User: Which surface does this minibinder cover on the ubiquitin thioesterase OTU from Pseudogymnoascus?

Target: MAEDTPELPLPDRGATLVMRVMPDDNSCLFRAFAAAVLPGDDLSMLELRSLVASQIQEEPDVYTKVVLDNRTPDDYCRWIQTEDAWGGAIELAILSKHFKIEVCSIDVQTLRIDRFNEGSPIRCILVYSGIHYDTIVQSPSDPPHTIADNPPELDKRVWDSYDDDILIKAQQLCKVLQGKHYFTNVGEMAIRCTSCGWVGYGEAMAAGHAQETGHYDMVEQKS

Starting binder: MPLFLKKPSDFDSEEEILAHFVEHFRARLEVNKGVFPGATEAQLIADLLRLYFQFVRAFREERAR

This is the structural model for those sequences.
């Protein structure tokens, strides 16, 4: 665990809420999911990738070329089973359904919570930080619960889906992460549209330009 | 949510990254409308642009090492 990772006290739970950091490799989504759902399980990252591929192949009418970024199901399945392929929302949707768990992905930049497989009786919580996934866990701790000193084997990784308070707390942890600048803040960045020369500030203003004009070719305007 | 099925080290230049983003933008936007039905189109476009700029900055950081 990184020493600068925030630790949110949960005194009403006798615990500390903390983020378990996954290795920064191409399998981070699969590792974050497995850390929450399959702790100590023998399933390899390749086995999880194979499971995803088999589900895609069983439902080709659902997983069409449009959904699969202009790849046929066969091409996508070969690609996702390579160690170089990154997983995304499609993989979370498939994994959450297969393992019968709601996956709540919290985007650190927007604090939006995206929920996969809603209606499941249990949930896990992942942190999405742009190109990386990590796992939220509840570590038992002693008062004042400011430090998560106990080993990861004692982590609580899944909660009852009716436990809305844990989602609020996880979002609070992500707000601390946001304030610690774990992600590039592009909000004041000057952006230029290369099609027409439009200049604006931040991705929200650029999104307005893109919506009005259909121009998506944006670059950072250097001073 | 990953912007591309590729990683920063798979690209040789920022121009290649931009070309790839522009090529795949509309398809990705339509998929995201289905995945995130509560989000507005403007929010989803902003999400994609933010991911693109984060991707470019990650590319720059790898090259600077």
């Amino acid at each position: 665990m990184a020493e600068d990772t925030p630790e949110l006290p949960l005194p009403d739970r006798g615990a500390t809420l903390v983020m378990r950091v996954m290795p920064d490799d191409n399998s981070c989504l699969f590792r974050a999911f497995a850390a929450a759902v399959l702790p100590g399980d023998d399933l390899s990252m390749l086995e999880l990738r194979s499971l995803v591929a088999s589900q895609i192949q069983e439902e080709p009418d659902v997983y069409t070329k449009v959904v699969l970024d202009n790849r046929t199901p066969d091409d996508y399945c070969r690609w996702i089973q390579t160690e170089d392929a990154w997983g995304g929302a499609i993989e979370l949707a498939i994994l959450s359904k297969h393992f019968k768990i709601e996956v709540c992905s919290i985007d650190v930049q927007t604090l939006r919570i995206d929920r996969f497989n809603e209606g499941s009786p249990i949930r896990c919580i992942l942190v999405y930080s742009g190109i990386h996934y990590d796992t939220i866990v509840q570590s038992p701790s002693d008062p004042p619960h400011t430090i998560a000193d106990n080993p990861p084997e004692l982590d609580k990784r899944v909660w009852d889906s009716y436990d809305d308070d844990i989602l609020i707390k996880a979002q609070q942890l992500c707000k601390v992460l946001q304030g610690k600048h774990y992600f590039t803040n592009v909000g004041e960045m000057a952006i230029r549209c290369t099609s027409c020369g439009w200049v604006g500030y931040g991705e929200a203003m650029a999104a307005g330009h893109a919506q009005e004009t259909g121009h998506y070719d944006m670059v950072e305007q250097k001073s | 949510m990953p912007l591309f099925l590729k990683k920063p080290s798979d690209f040789d230049s920022e121009e290649e990254i931009l070309a790839h983003f522009v090529e795949h933008f509309r398809a990705r936007l339509e998929v995201n409308k289905g995945v995130f039905p509560g989000a507005t189109e403007a929010q989803l476009i902003a999400d994609l642009l933010r991911l693109y700029f984060q991707f470019v900055r990650a590319f720059r950081e790898e090259r600077a090492r």

Model: Its two helices and loops span the target's V66 to I90 region, the strands around R112, and a stretch from T184 to E220. Every structure and binding effect here is computed, not measured. Mutations refer to the binder, and each design is compared with the reference, the best so far.

User: I45 rests on target A207 and Q211, and F53 on target V186, M189, I191, M218 and V219. Is I45T+F53H a stronger binder?

Model: No, it's predicted to be far weaker, with no reliable pose. Both mutations make hydrophobic contacts more polar, though their effects aren't separated here.

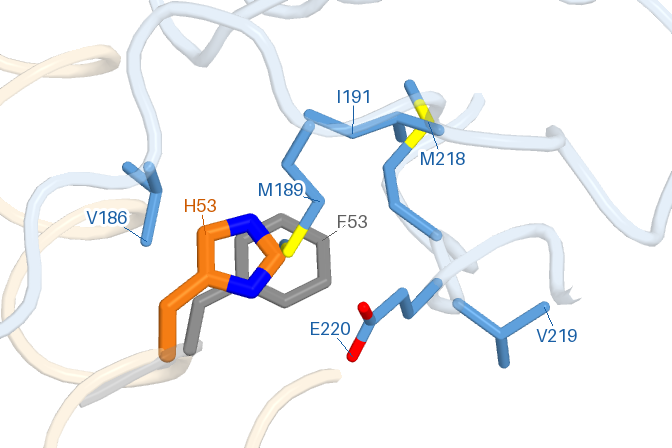
F53H overlaid on the reference pose, old side chain gray and new orange, with target V186, M189, I191 and M218 in blue. These views use one predicted model apiece and draw its polar contacts as dashes; the discussion ignores those that don't recur across predictions.

User: K6 has no stable partner, while V31 touches target V66 and V67. Can I order K6F+V31I without losing binding?

Model: Yes, predicted binding holds steady. F6 meets target R71 and I31 keeps valine's partners, without evident gain. The reference stays.

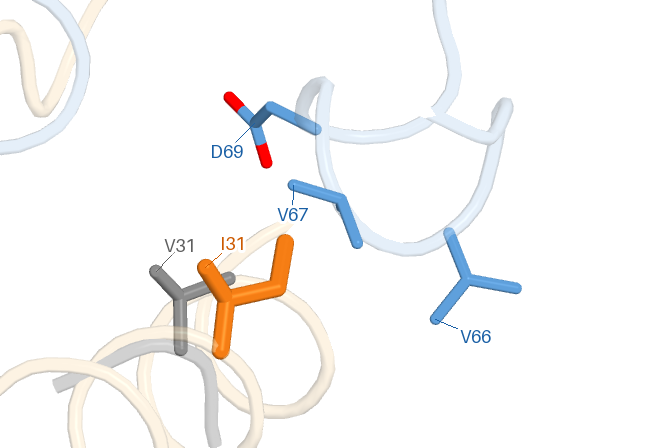
V31I beside target V66, V67 and D69.

User: R28 forms a salt bridge with target D69. Characterise the effect of R28Y.

Model: Unfavourable: modelled binding suffers. Tyrosine finds no lasting contact, and binder V31 loses target V66. The missing charge pair probably explains the drop.

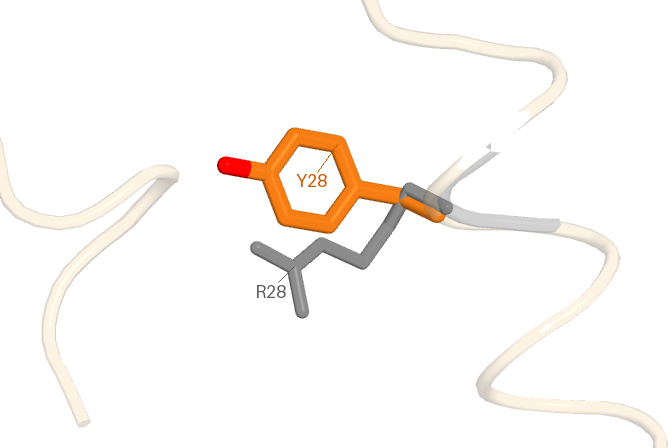
R28Y, with the old binder overlaid on the new pose.

User: K7 pairs with target D84. Explain briefly how K7S changes binding.

Model: It leaves predicted binding as is. Serine hydrogen-bonds to the backbone of target D84 and W86, perhaps offsetting the lost salt bridge.

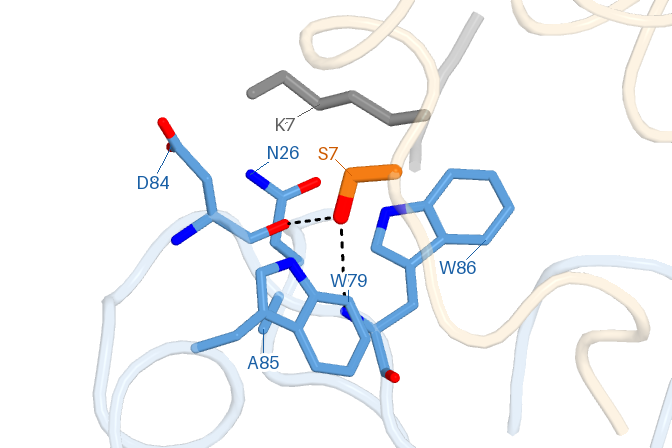
K7S near target W79, D84 and W86.

User: H24 only grazes target D69. Is H24N a stronger binder?

Model: No, it's expected to bind about as well. Asparagine has no consistent partner, and there was probably little to lose.

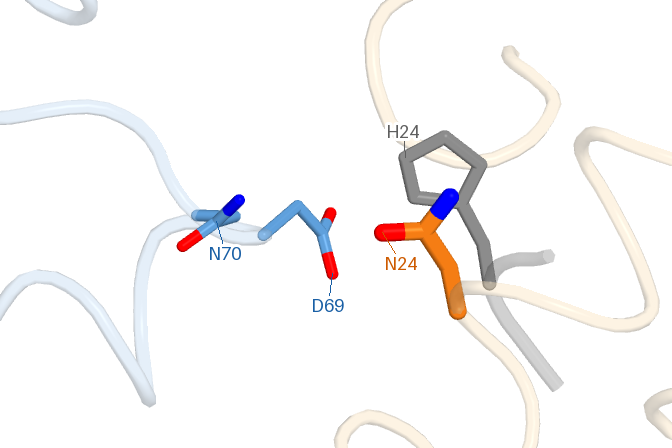
H24N beside target D69 and N70.

User: Can I safely order F53Q, replacing the ring that lies against target V186, M189, I191, M218 and V219?

Model: No, computed binding drops sharply, and no convincing pose emerges. This isolates position 53, where a polar amide seems a poor match for the hydrophobic patch.

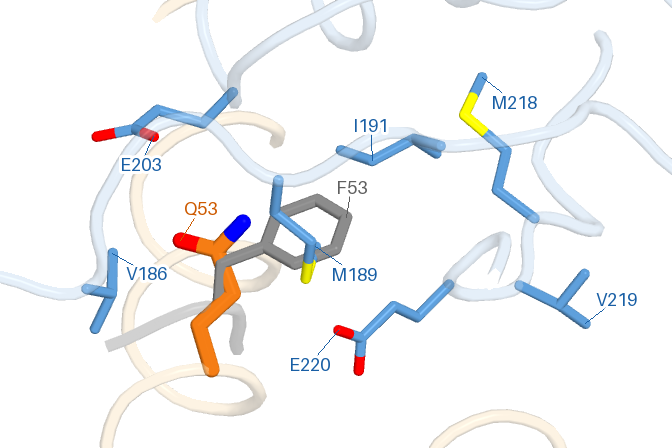
F53Q among target V186, M189, I191 and M218.

User: L5 contacts target D69, R71, Y76 and W79, and L49 contacts target A206, A207 and M218. Characterise L5G+L49F.

Model: Very favourable: predicted binding improves greatly, making this the reference. G5's backbone hydrogen-bonds to target D69 and R71, while F49 keeps leucine's partners and adds target E203, A210 and Y216. Binder R28 also bonds to the backbone of target V66 and V67. Glycine may let the loop settle, and the ring may fill space over the alanines, but neither earns sole credit.

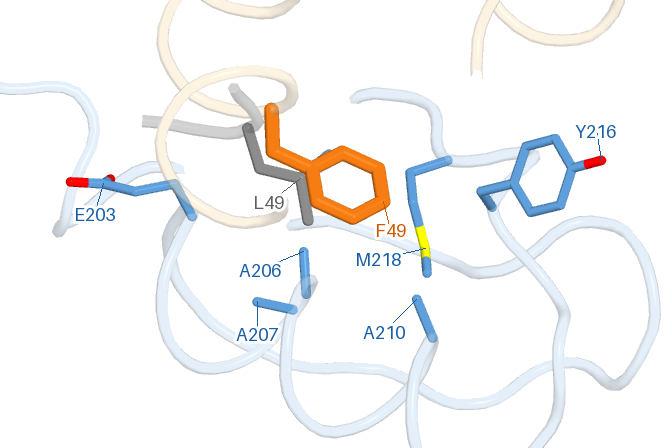
L49F against target A206, A207, A210, Y216 and M218.

User: A42 just brushes target A207 and Q211. How does A42R change binding?

Model: It erodes modelled binding. Arginine lies on target A207 and G208 and hydrogen-bonds to Q211, yet binder G5 and R28 each lose a hydrogen bond. Its bulk may shift the binder.

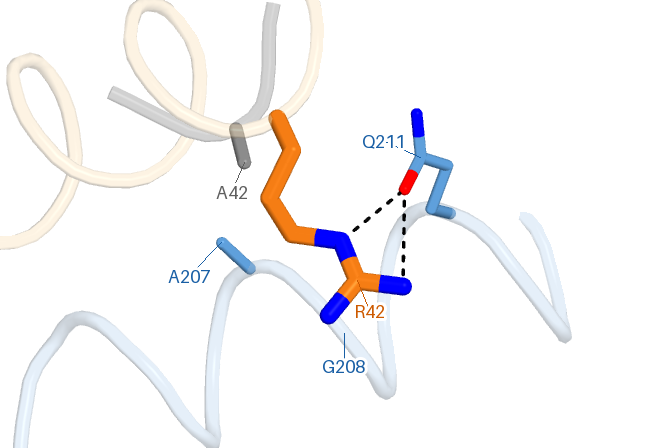
A42R beside target A207, G208 and Q211.

User: F49 covers target A206, A207, A210 and their neighbours. Is F49S stronger?

Model: No, it's predicted to be much weaker and cannot be placed with confidence. Small, polar serine presumably leaves that surface uncovered.

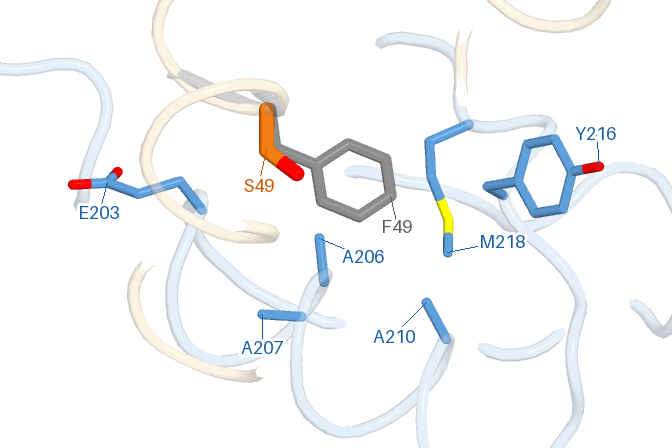
F49S overlaid on the reference pose, with target A206, A207, A210 and Y216.

User: A46 touches target E203, and D47 pairs with target R112 while sitting near like-charged D107. Can I order A46S+D47E without worry?

Model: No, expected binding falls steeply. S46 still touches target E203 and E47 keeps the salt bridge, though binder G5 and R28 lose hydrogen bonds. The contacts don't explain so large a loss.

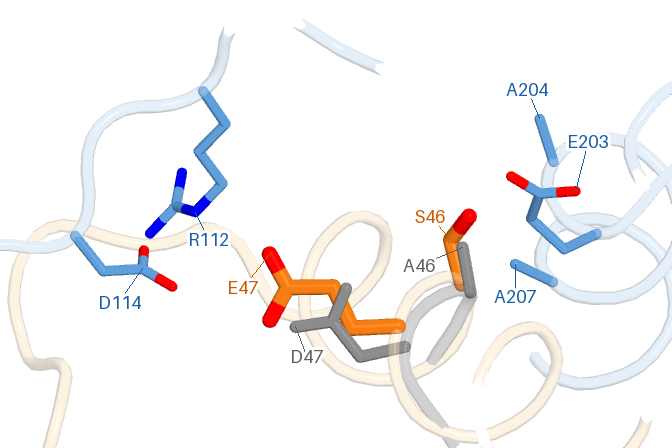
A46S+D47E near target R112, D114 and E203.

User: F25 leans on target Y216, which also borders F49's alanine-rich patch. Characterise F25V+F49L.

Model: Unfavourable: computed binding suffers. V25 still reaches target Y216, but L49 gives up target E203, A210 and Y216. That reduced coverage is the likelier cause, although the mutations come together.

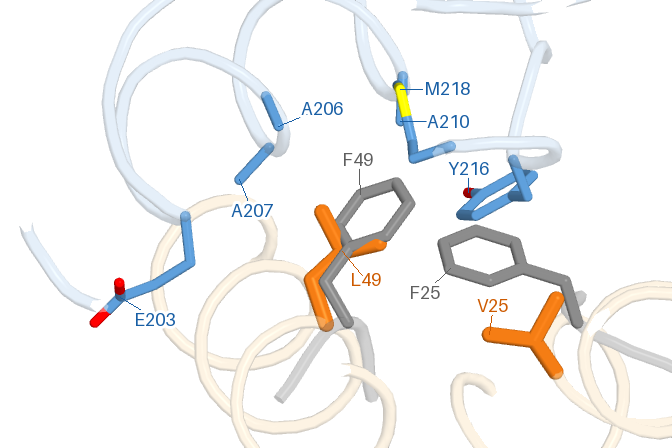
F25V+F49L with target E203, A210, Y216 and M218.

User: V31 sits on target V66 and V67, and R60 bridges to target E220. What does V31K+R60L do to binding?

Model: It weakens it in the prediction. K31 moves to target I90, and L60 merely skims target K222. Losing either the valine packing or the salt bridge could be responsible.

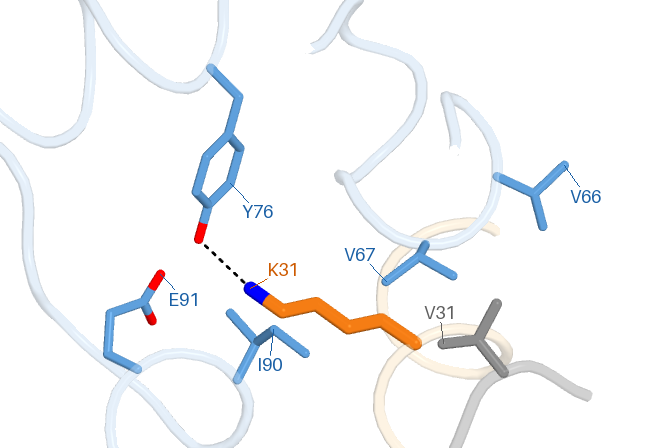
V31K with target V66, V67 and I90.

User: R50 pairs with target D107, hydrogen-bonds to Q109 and lies against E203. Is R50I stronger?

Model: No, it's modelled as far weaker. Isoleucine contacts target V186 and E203 but cannot replace arginine's polar bonds, which this acidic area probably needs.

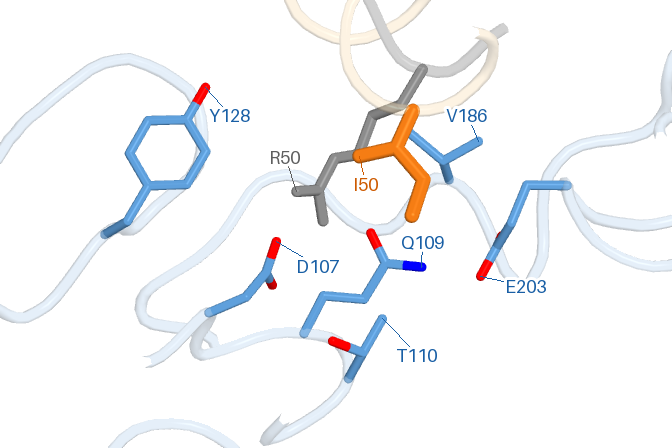
R50I near target D107, Q109, V186 and E203.

User: G5's backbone bonds to target D69 and R71. Can I order G5E and keep binding?

Model: No, binding is predicted to drop. Glutamate pairs with target R71 and touches W79, but the backbone bonds go, as do binder R28's bonds to target V66 and V67. A side chain here may prevent the loop's close approach.

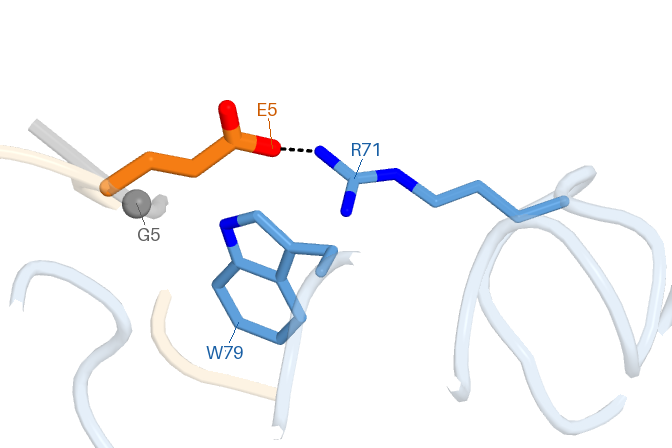
G5E with target R71 and W79, the old binder overlaid on the new pose.

User: Q54 hydrogen-bonds to target T184. Characterise Q54I.

Model: Favourable: computed binding improves, and this becomes the reference. Isoleucine nestles against target T184, suggesting that nonpolar contact serves better here than a hydrogen bond for which water competes.

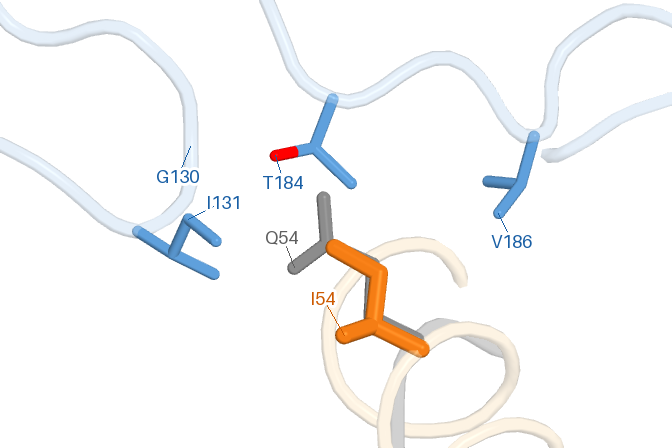
Q54I beside target I131, T184 and V186.

User: F25 rests on target Y216, while V35 scarcely reaches target A89 and F116. How does F25V+V35L change binding?

Model: It boosts predicted binding, and both mutations are kept. V25 retains target Y216, and the longer L35 reaches target I90. Leucine plausibly drives the gain, since F25V also appears in a weaker design, but neither is tested alone.

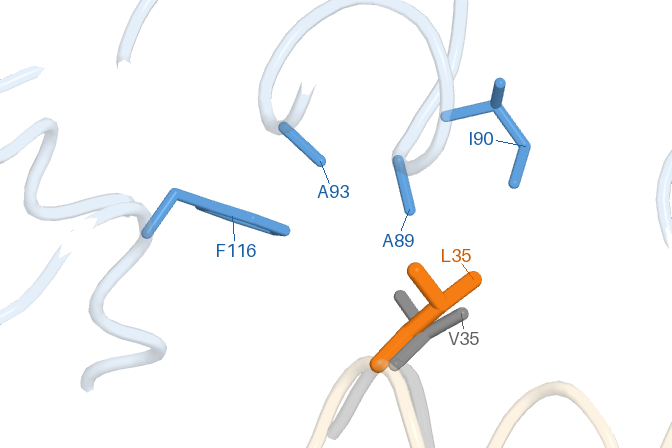
V35L among target A89, I90, A93 and F116.

User: Which design is best overall?

Model: L5G+F25V+V35L+L49F+Q54I, predicted to bind far better than the start, with a confidently modelled interface.

Final binder: MPLFGKKPSDFDSEEEILAHFVEHVRARLEVNKGLFPGATEAQLIADLFRLYFIFVRAFREERAR

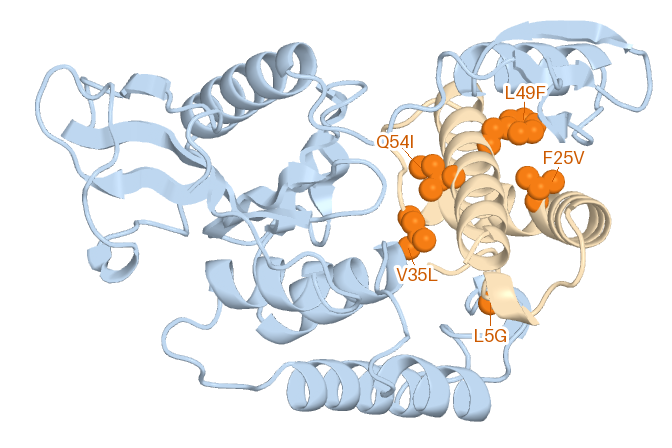
The final complex, target pale blue and binder pale orange, with side chains that differ from the start as orange spheres.

User: What does this target want from a binder?

Model: The predictions favour phenylalanines at binder positions 49 and 53, covering the target's alanine-rich helix and the patch around its M189, I191 and M218. They also favour arginines at binder 28 and 50, facing target D69 and D107, and isoleucine at 54 against target T184. Glycine suits binder position 5 and, less certainly, leucine suits 35.

Binder positions 6, 7 and 24 tolerate the substitutions tried, and 31 accepts isoleucine. The predictions argue against polar residues at 49 or 53, replacing either key arginine, glutamate at 5 and arginine at 42. They also disfavour V31K+R60L and even the conservative-looking A46S+D47E.